Mutational analysis of a nanobody designed against a bacterial HPr family phosphocarrier protein

The binder covers a mixed surface of its target, a bacterial HPr family phosphocarrier protein: a largely nonpolar, methionine-rich helical patch, together with polar and charged residues from strands and loops. All structures and effects on binding are computed estimates, and none has been tested by experiment.

Target sequence: MAEPTVGPGGGGGSAEVAERDVEVVNAEGMHARPSHLFVVTANRFGCEVELGLGDRKVNGKSIMMIMTLAAECGSRLRIRAKGPGASEAVESLVKLVSSGFKA

Starting nanobody (VHH) sequence: QVQLQESGGGLVQAGGSLRLSCAASGNISGIVAMGWYRQAPGKERELVAGITPSGRTGYADSVKGRFTISRDNAKNTVYLQMNSLKPEDTAVYYCAVDKGDSRRSGGVLDYWGQGTQVTVSS

Predicted starting complex, target first:
């Protein structure tokens, strides 16, 4: 079975890297409950997870950092993952965000 | 590894104010956020407020407009100014630190203080 082929992302190894953009669609945005759900989902994977908003990037496994992004409805988030399961992690997180955090 | 010292809790009448402090010491390099959680009896611990080294803040909806988080970068200390206190704010308040390891499970409960009791009487 062919693994996804992703070039080195700057880490110097053959680590899997995945990245997708997604819009926040729930009216309350990335407040406490959506931030919690994001972290719970991200923690299912051993890869690094980064969440971006404009020029800002935060640890996607840190509920405090995600809350300080204050991403509102309509914001375009960039979800990036690196390491084992990166593609699956990004896919799962994109589904969560695009569903309006319905898990 | 990281040591957190909370202070400033106590008993206060509804409508009153308190200011909590939390000083971080020990292995403090790499701290990317500090903040406060609270836990009322029989309830889950909830995030109240967080702040980054650059001063970006975030608040739970239940405290927006009443609580203000701030920090003193030189002392690695954060403060929570709690105004217009209500009986439902009664809880043990815990200082917490995030050191930014994106591979770690959590972002919850990595580094915690021992807590300080806040009691708001009506």
């Amino acid at each position: 079975m062919a693994e996804p082929t992703v070039g080195p992302g700057g880490g110097g190894g053959s680590a899997e890297v995945a990245e997708r953009d997604v819009e926040v669609v729930n009216a309350e945005g990335m407040h406490a409950r959506p931030s919690h759900l994001f972290v719970v989902t991200a923690n299912r994977f051993g890869c690094e997870v980064e969440l971006g908003l404009g020029d800002r990037k935060v640890n996607g496994k840190s509920i405090m950092m995600i809350m300080t992004l204050a991403a509102e409805c309509g914001s375009r988030l960039r979800i990036r993952a690196k390491g084992p399961g990166a593609s699956e992690a990004v896919e799962s997180l994109v589904k969560l965000v695009s569903s309006g955090f319905k898990a | 590894q990281v040591q957190l010292q909370e202070s400033g809790g106590g008993l206060v009448q509804a409508g009153g104010s308190l200011r909590l402090s939390c000083a971080a010491s020990g292995n403090i390099s790499g701290i990317v956020a500090m903040g406060w959680y609270r836990q009322a009896p029989g309830k889950e611990r909830e995030l109240v407020a967080g702040i980054t080294p650059s001063g970006r803040t975030g608040y739970a909806d239940s405290v927006k407009g009443r609580f203000t988080i701030s920090r003193d970068n030189a002392k690695n200390t954060v403060y929570l100014q709690m105004n217009s206190l209500k009986p439902e704010d009664t809880a043990v308040y815990y200082c917490a630190v995030d050191k930014g390891d994106s591979r770690r499970s959590g972002g919850v409960l990595d580094y915690w203080g021992q807590g300080t009791q806040v009691t708001v009487s009506s």

Residues are numbered sequentially along each chain, not by an antibody scheme, and CDR1 to CDR3 are the binder's variable loops. Each variant is made from and compared with the reference, the best design up to that point. The first reference is the starting design, which cannot be placed reliably on the target.

Variant 1. G58R replaces a CDR2 glycine, whose contacts are unknown, with a long, positively charged side chain. Judged against the reference, the variant's predicted hold on the target is looser. Its position on the target is also uncertain, so no contact explains the loss, although the site may tolerate bulk or charge poorly.

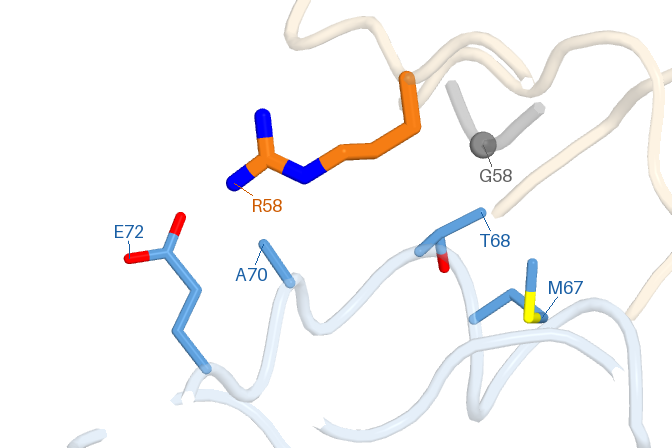
G58R is shown with target M67, T68, A70 and E72, with the old side chain in gray, the new one in orange and target residues in blue. Here and below, any dashes link polar atoms that lie close in one sampled model; a bond that most other predictions lack is treated as absent in the text.

Variant 2. Y59T exchanges an aromatic CDR2 residue with no established partner for a small, branched one. Predicted binding, given Y59T, stays about level. The binding mode remains unresolved, and the ring appears to contribute little in this background.

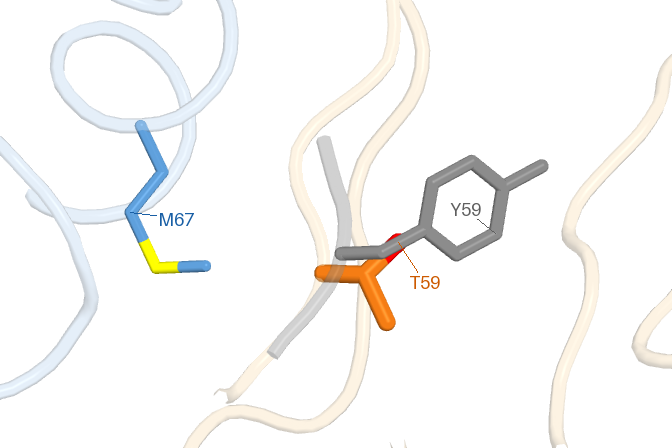
Y59T is shown with target M67.

Variant 3. R103H puts a shorter, mostly neutral histidine in place of a CDR3 arginine whose contacts are undefined. With R103H, the binder is expected to bind about as tightly. No contacts can be assigned to the histidine either, and the mutation is not kept.

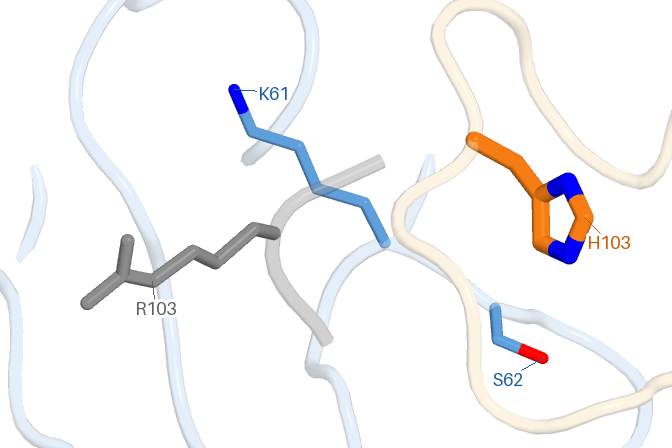
R103H is shown with target K61 and S62, with the earlier binder superimposed on the new pose.

Variant 4. A33F enlarges a CDR1 side chain, while R56G and R104H remove arginines from CDR2 and CDR3. None of the original residues has a known partner. As a result of these mutations, predicted affinity is lost. The complex is still ill defined, and the three effects cannot be separated.

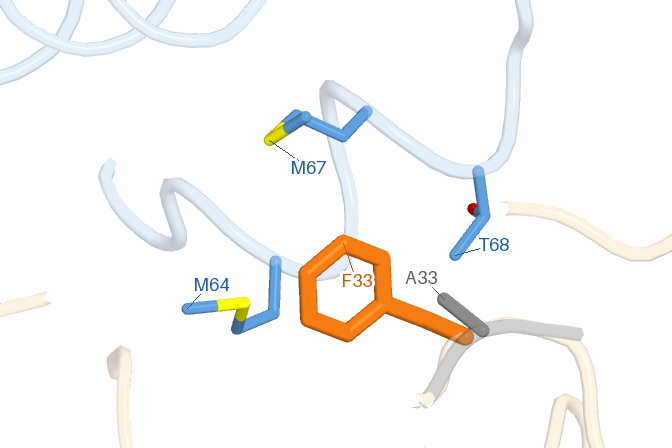
A33F is shown with target M64, M67 and T68, with the earlier binder superimposed on the new pose.

Variant 5. V32I adds a carbon to a CDR1 side chain and G58K introduces a lysine in CDR2, both at sites without assigned contacts. Relative to the reference, the modeled hold on the target is looser. No dependable arrangement emerges, but the resemblance to G58R makes the lysine the likelier cause.

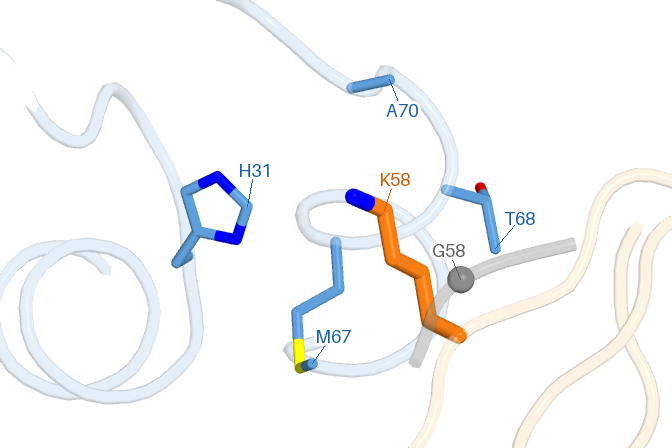
G58K is shown with target H31, M67, T68 and A70.

Variant 6. G58R is combined with R103H and S105N in CDR3, again at positions whose partners are unknown. Computed binding drops, and the binder's placement stays uncertain. The result agrees with those for G58R and R103H alone, though it leaves the effect of S105N open.

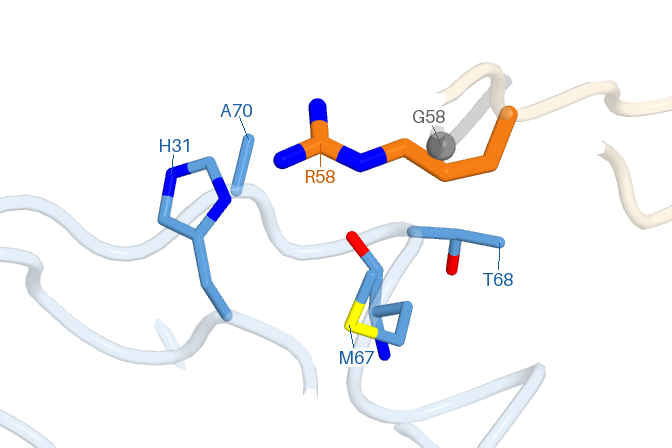
G58R is shown with target H31, M67, T68 and A70.

Variant 7. A33L replaces a CDR1 methyl group of undetermined contacts with a larger aliphatic side chain. With A33L, the binder is expected to bind less tightly. There is no reliable structure to explain this, but together with variant 4 it suggests that position 33 has little room for bulk.

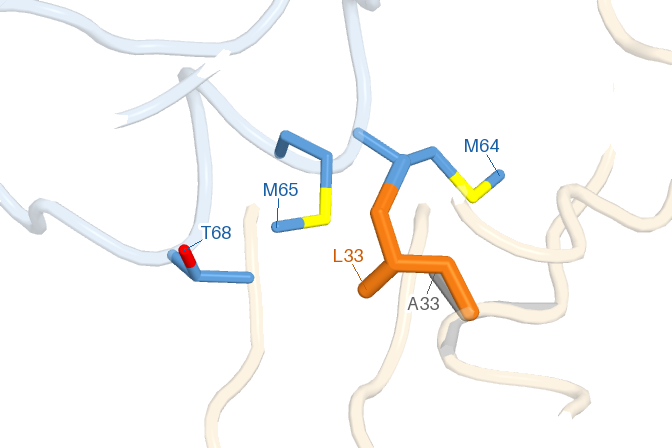
A33L is shown with target M64, M65 and T68, with the earlier binder superimposed on the new pose.

Variant 8. S105T and G106D add a branch and a negative charge to adjacent CDR3 residues with no defined partners. Predicted affinity is neither appreciably gained nor lost. The new residues cannot be located with confidence, and the starting design remains the reference.

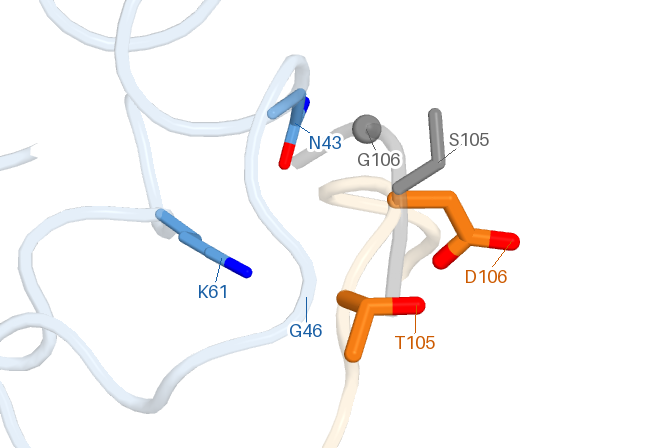
S105T and G106D are shown with target N43, G46 and K61.

Variant 9. V32I in CDR1 is paired with D110Q, which removes a negative charge from CDR3. Neither original residue has assignable contacts. Judged against the reference, the variant's predicted hold is far firmer. The binder now takes a defined position, with I32 packed against target M65 and Q110 just grazing target M64. Isoleucine may fit the flexible, nonpolar methionine better than valine does, and the lost charge may also help, but neither mutation is tested alone. V32I also occurs in variant 5, where G58K may mask any benefit. Both V32I and D110Q are carried forward in the new reference.

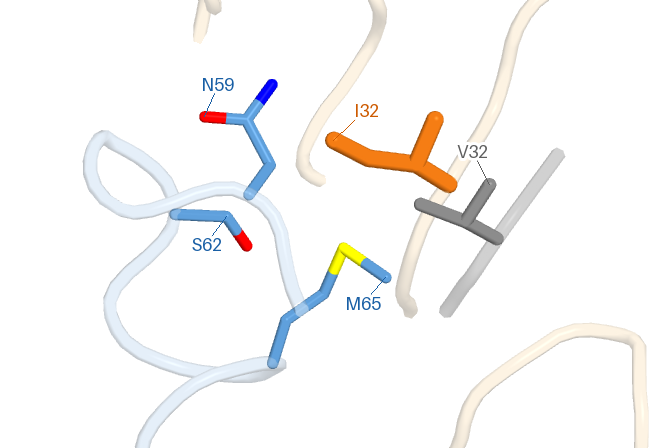
V32I is shown with target N59, S62 and M65.

Variant 10. D98N, R104Y and G107E all alter CDR3. In the reference, D98 hydrogen-bonds to target S62 and lies against S62 and M64, R104 sits near the like charge of target K61, and G107 has no persistent contact. Given these mutations, predicted binding drops sharply, and the defined binding mode disappears. Asparagine keeps the shape of aspartate but is a weaker hydrogen-bond acceptor, which may matter at target S62. Either of the other mutations could also contribute.

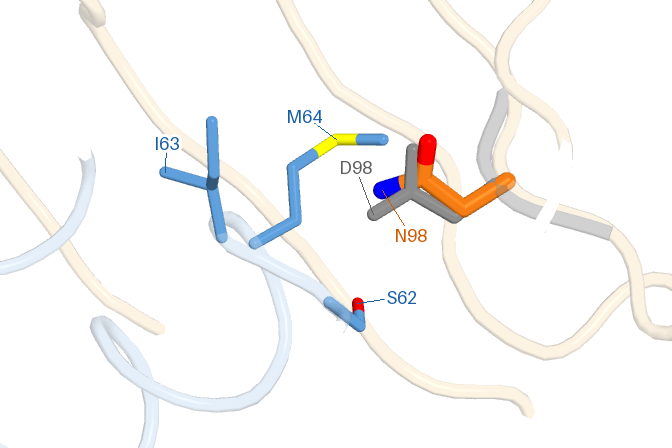
D98N is shown with target S62, I63 and M64, with the variant superimposed on the reference pose.

Variant 11. G35R in CDR1 accompanies D98E and S105D in CDR3. G35 makes marginal contact with target M64, D98 bonds to target S62, and S105 rests against target E48 and hydrogen-bonds to it. With these mutations, the binder is expected to bind much less tightly, and it can no longer be placed reliably. Each is a plausible cause: arginine may crowd target M64, glutamate may overreach target S62, and aspartate would face the negative charge of target E48 with no hydrogen to donate.

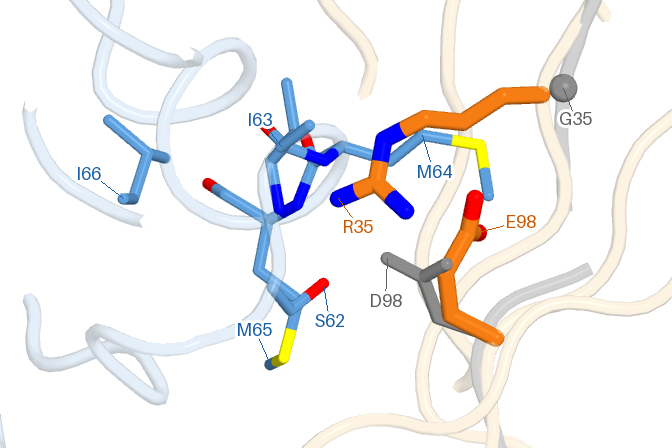
D98E and G35R are shown with target S62 through I66, with the variant superimposed on the reference pose.

Variant 12. A33S, G35N and G58I change three small residues facing the helical patch. A33 packs against target M64, G35 brushes the same residue, and G58 lightly contacts target M67 and T68. As a result, much of the predicted affinity is lost, along with a clear binding mode. Polar groups beside a methionine and added bulk at position 58 are both possible reasons.

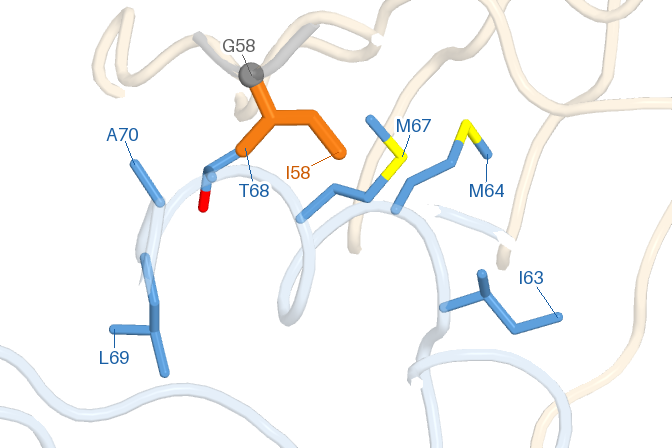
G58I is shown with target I63, M64, M67 and T68, with the variant superimposed on the reference pose.

Variant 13. G58S and Y59F modify neighboring CDR2 residues, of which the glycine skims target M67 and T68 and the tyrosine only M67. Compared with the reference, the modeled hold is far looser. S58 now packs against target M67 and T68 and F59 keeps a faint contact with M67, but binder framework residue L47 loses its packing against target I63. Even a small side chain at position 58 may therefore shift the binder on the helix, although a role for the missing tyrosine hydroxyl cannot be excluded.

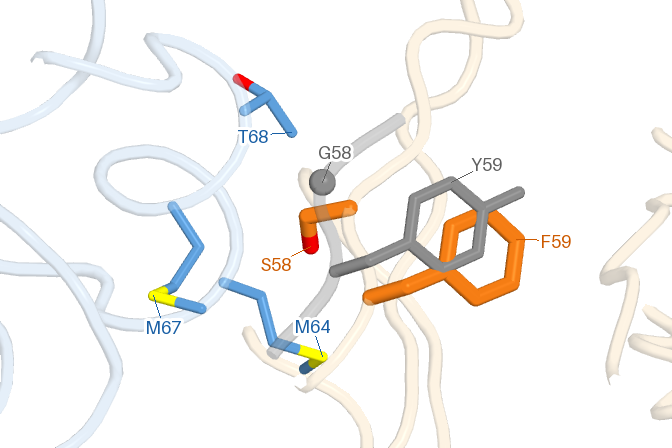
G58S and Y59F are shown with target M64, M67 and T68.

Variant 14. A33M, R104T and S105T replace the alanine against target M64, the arginine near target K61 and the serine bonded to target E48. Computed binding drops steeply, leaving no trustworthy view of the new contacts. Crowding by the methionine would fit the result for A33L, but the two threonines may share responsibility.

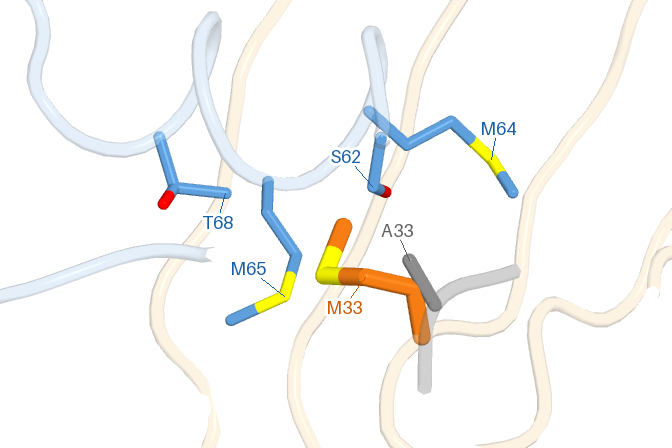
A33M is shown with target S62, M64, M65 and T68.

Variant 15. R56Y replaces a CDR2 arginine that lies against a target arginine, coincidentally also R56, so that two positive charges are close together. With R56Y, the binder is expected to bind more tightly. Binder Y56 preserves the packing against target R56 without the like charge. Relief of repulsion is the likely reason, and an aromatic ring can also interact favorably with a guanidinium group. This variant becomes the reference.

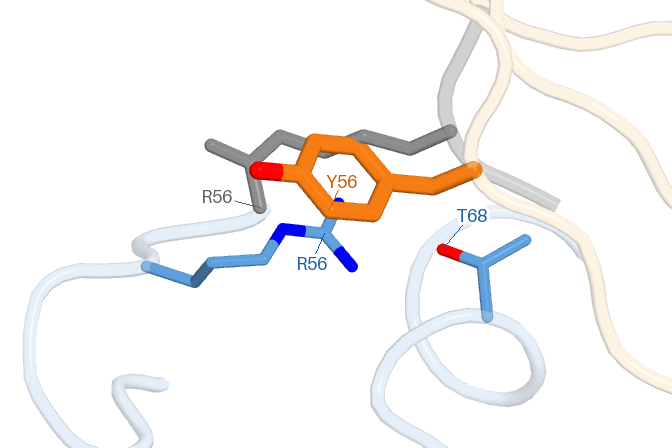
Binder mutation R56Y is shown with target R56 and T68.

Variant 16. A33G trims the methyl group resting on target M64, Y56R restores the arginine opposite target R56, and G100F adds a ring at a CDR3 site with no lasting contact. Predicted affinity is, on balance, neither gained nor lost. G33 hardly reaches target M64 and the like-charge pair returns, while F100 lies along target P4, T5, V6 and G7. Binder I32, Y37 and L47 also gain packing against target S62, M64 and A32, respectively. Gains and losses may cancel, and the probably flexible N-terminal segment may offer F100 limited support. The reference is unchanged.

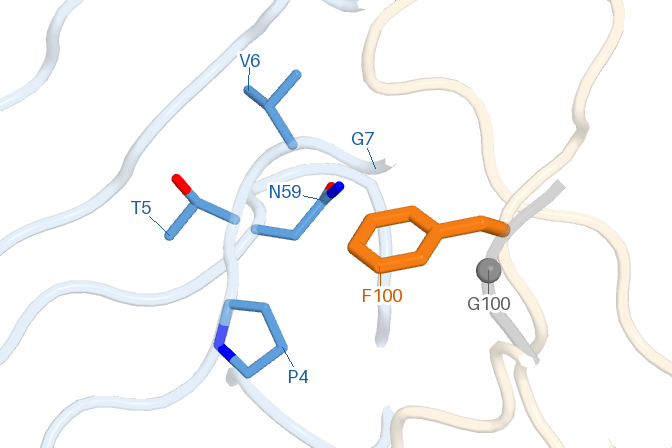
G100F is shown with target P4, T5, V6, G7 and N59.

Variant 17. G58R and V108I enlarge the CDR2 glycine that brushes target M67 and T68 and the CDR3 valine packed against target K61 and S62. Judged against the reference, the predicted hold is far looser, and the binder's position becomes uncertain. G58R, unfavorable alone in variant 1, is the likelier cause, while the effect of V108I is not isolated.

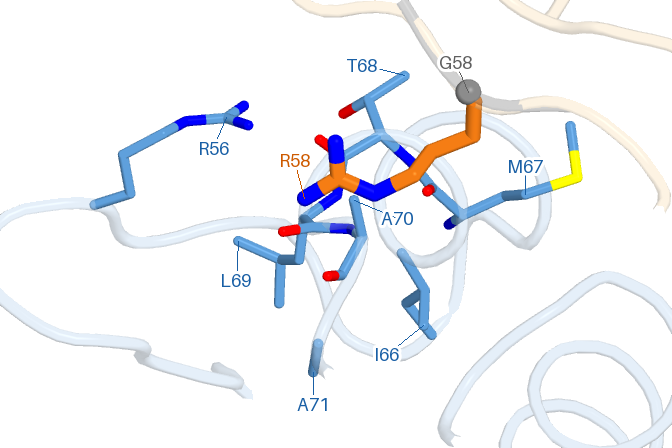
G58R is shown with target R56 and I66 through A71, with the variant superimposed on the reference pose.

Variant 18. I28T and S29F in CDR1 and G100Q in CDR3 change residues that make no sustained contact with the target. Given these mutations, predicted binding rises. The new side chains have no steady partners either, so their own contacts do not explain the gain. Binder D98, however, acquires a hydrogen bond to the backbone of target M64, which suggests an indirect adjustment of the loops. No single mutation can be credited, and all three are kept.

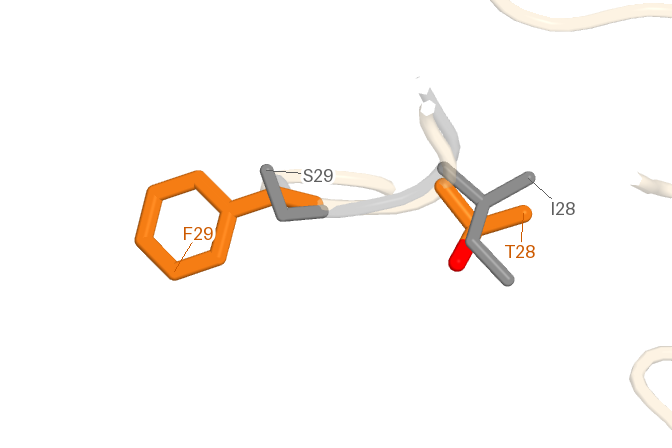
I28T and S29F are shown, with no target residue near enough to be drawn.

The best design overall is variant 18, which carries I28T, S29F, V32I, R56Y, G100Q and D110Q. It is predicted to bind far more tightly than the starting design, through a confidently modeled interface.

Final sequence: QVQLQESGGGLVQAGGSLRLSCAASGNTFGIIAMGWYRQAPGKERELVAGITPSGYTGYADSVKGRFTISRDNAKNTVYLQMNSLKPEDTAVYYCAVDKQDSRRSGGVLQYWGQGTQVTVSS

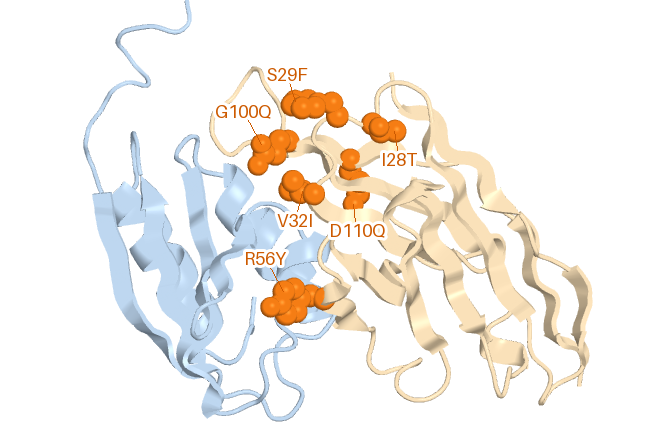
The whole final complex is shown with the target in pale blue, the binder in pale orange and the side chains that differ from the start as orange spheres.

The predictions favor a binder that meets the helical patch with compact, mostly nonpolar side chains: I32 against target M65, A33 against M64, T52 against T68, and framework L47 across I63, M64 and M67. Beside this patch they favor matched polar groups. Binder D98 hydrogen-bonds to target S62 and the M64 backbone, S105 to target E48, and the G106 backbone to target N59, while V108 covers target K61 and S62. Opposite target R56, tyrosine is preferred to arginine. Loop residues outside the interface can also help, apparently indirectly.

The predictions disfavor added bulk against the helix. Every variant that replaces binder G58 or enlarges A33 is computed to bind less well, including a single mutation at each site. Variants that change G35, D98 or S105 in the defined complex also fare badly, though always with other mutations present. Binder R104 remains near the like charge of target K61, but it is replaced only within unfavorable combinations, so the value of removing that charge is unknown. Overall, the models favor keeping positions 33 and 58 small, preserving the CDR3 hydrogen bonds and avoiding a positive charge opposite target R56.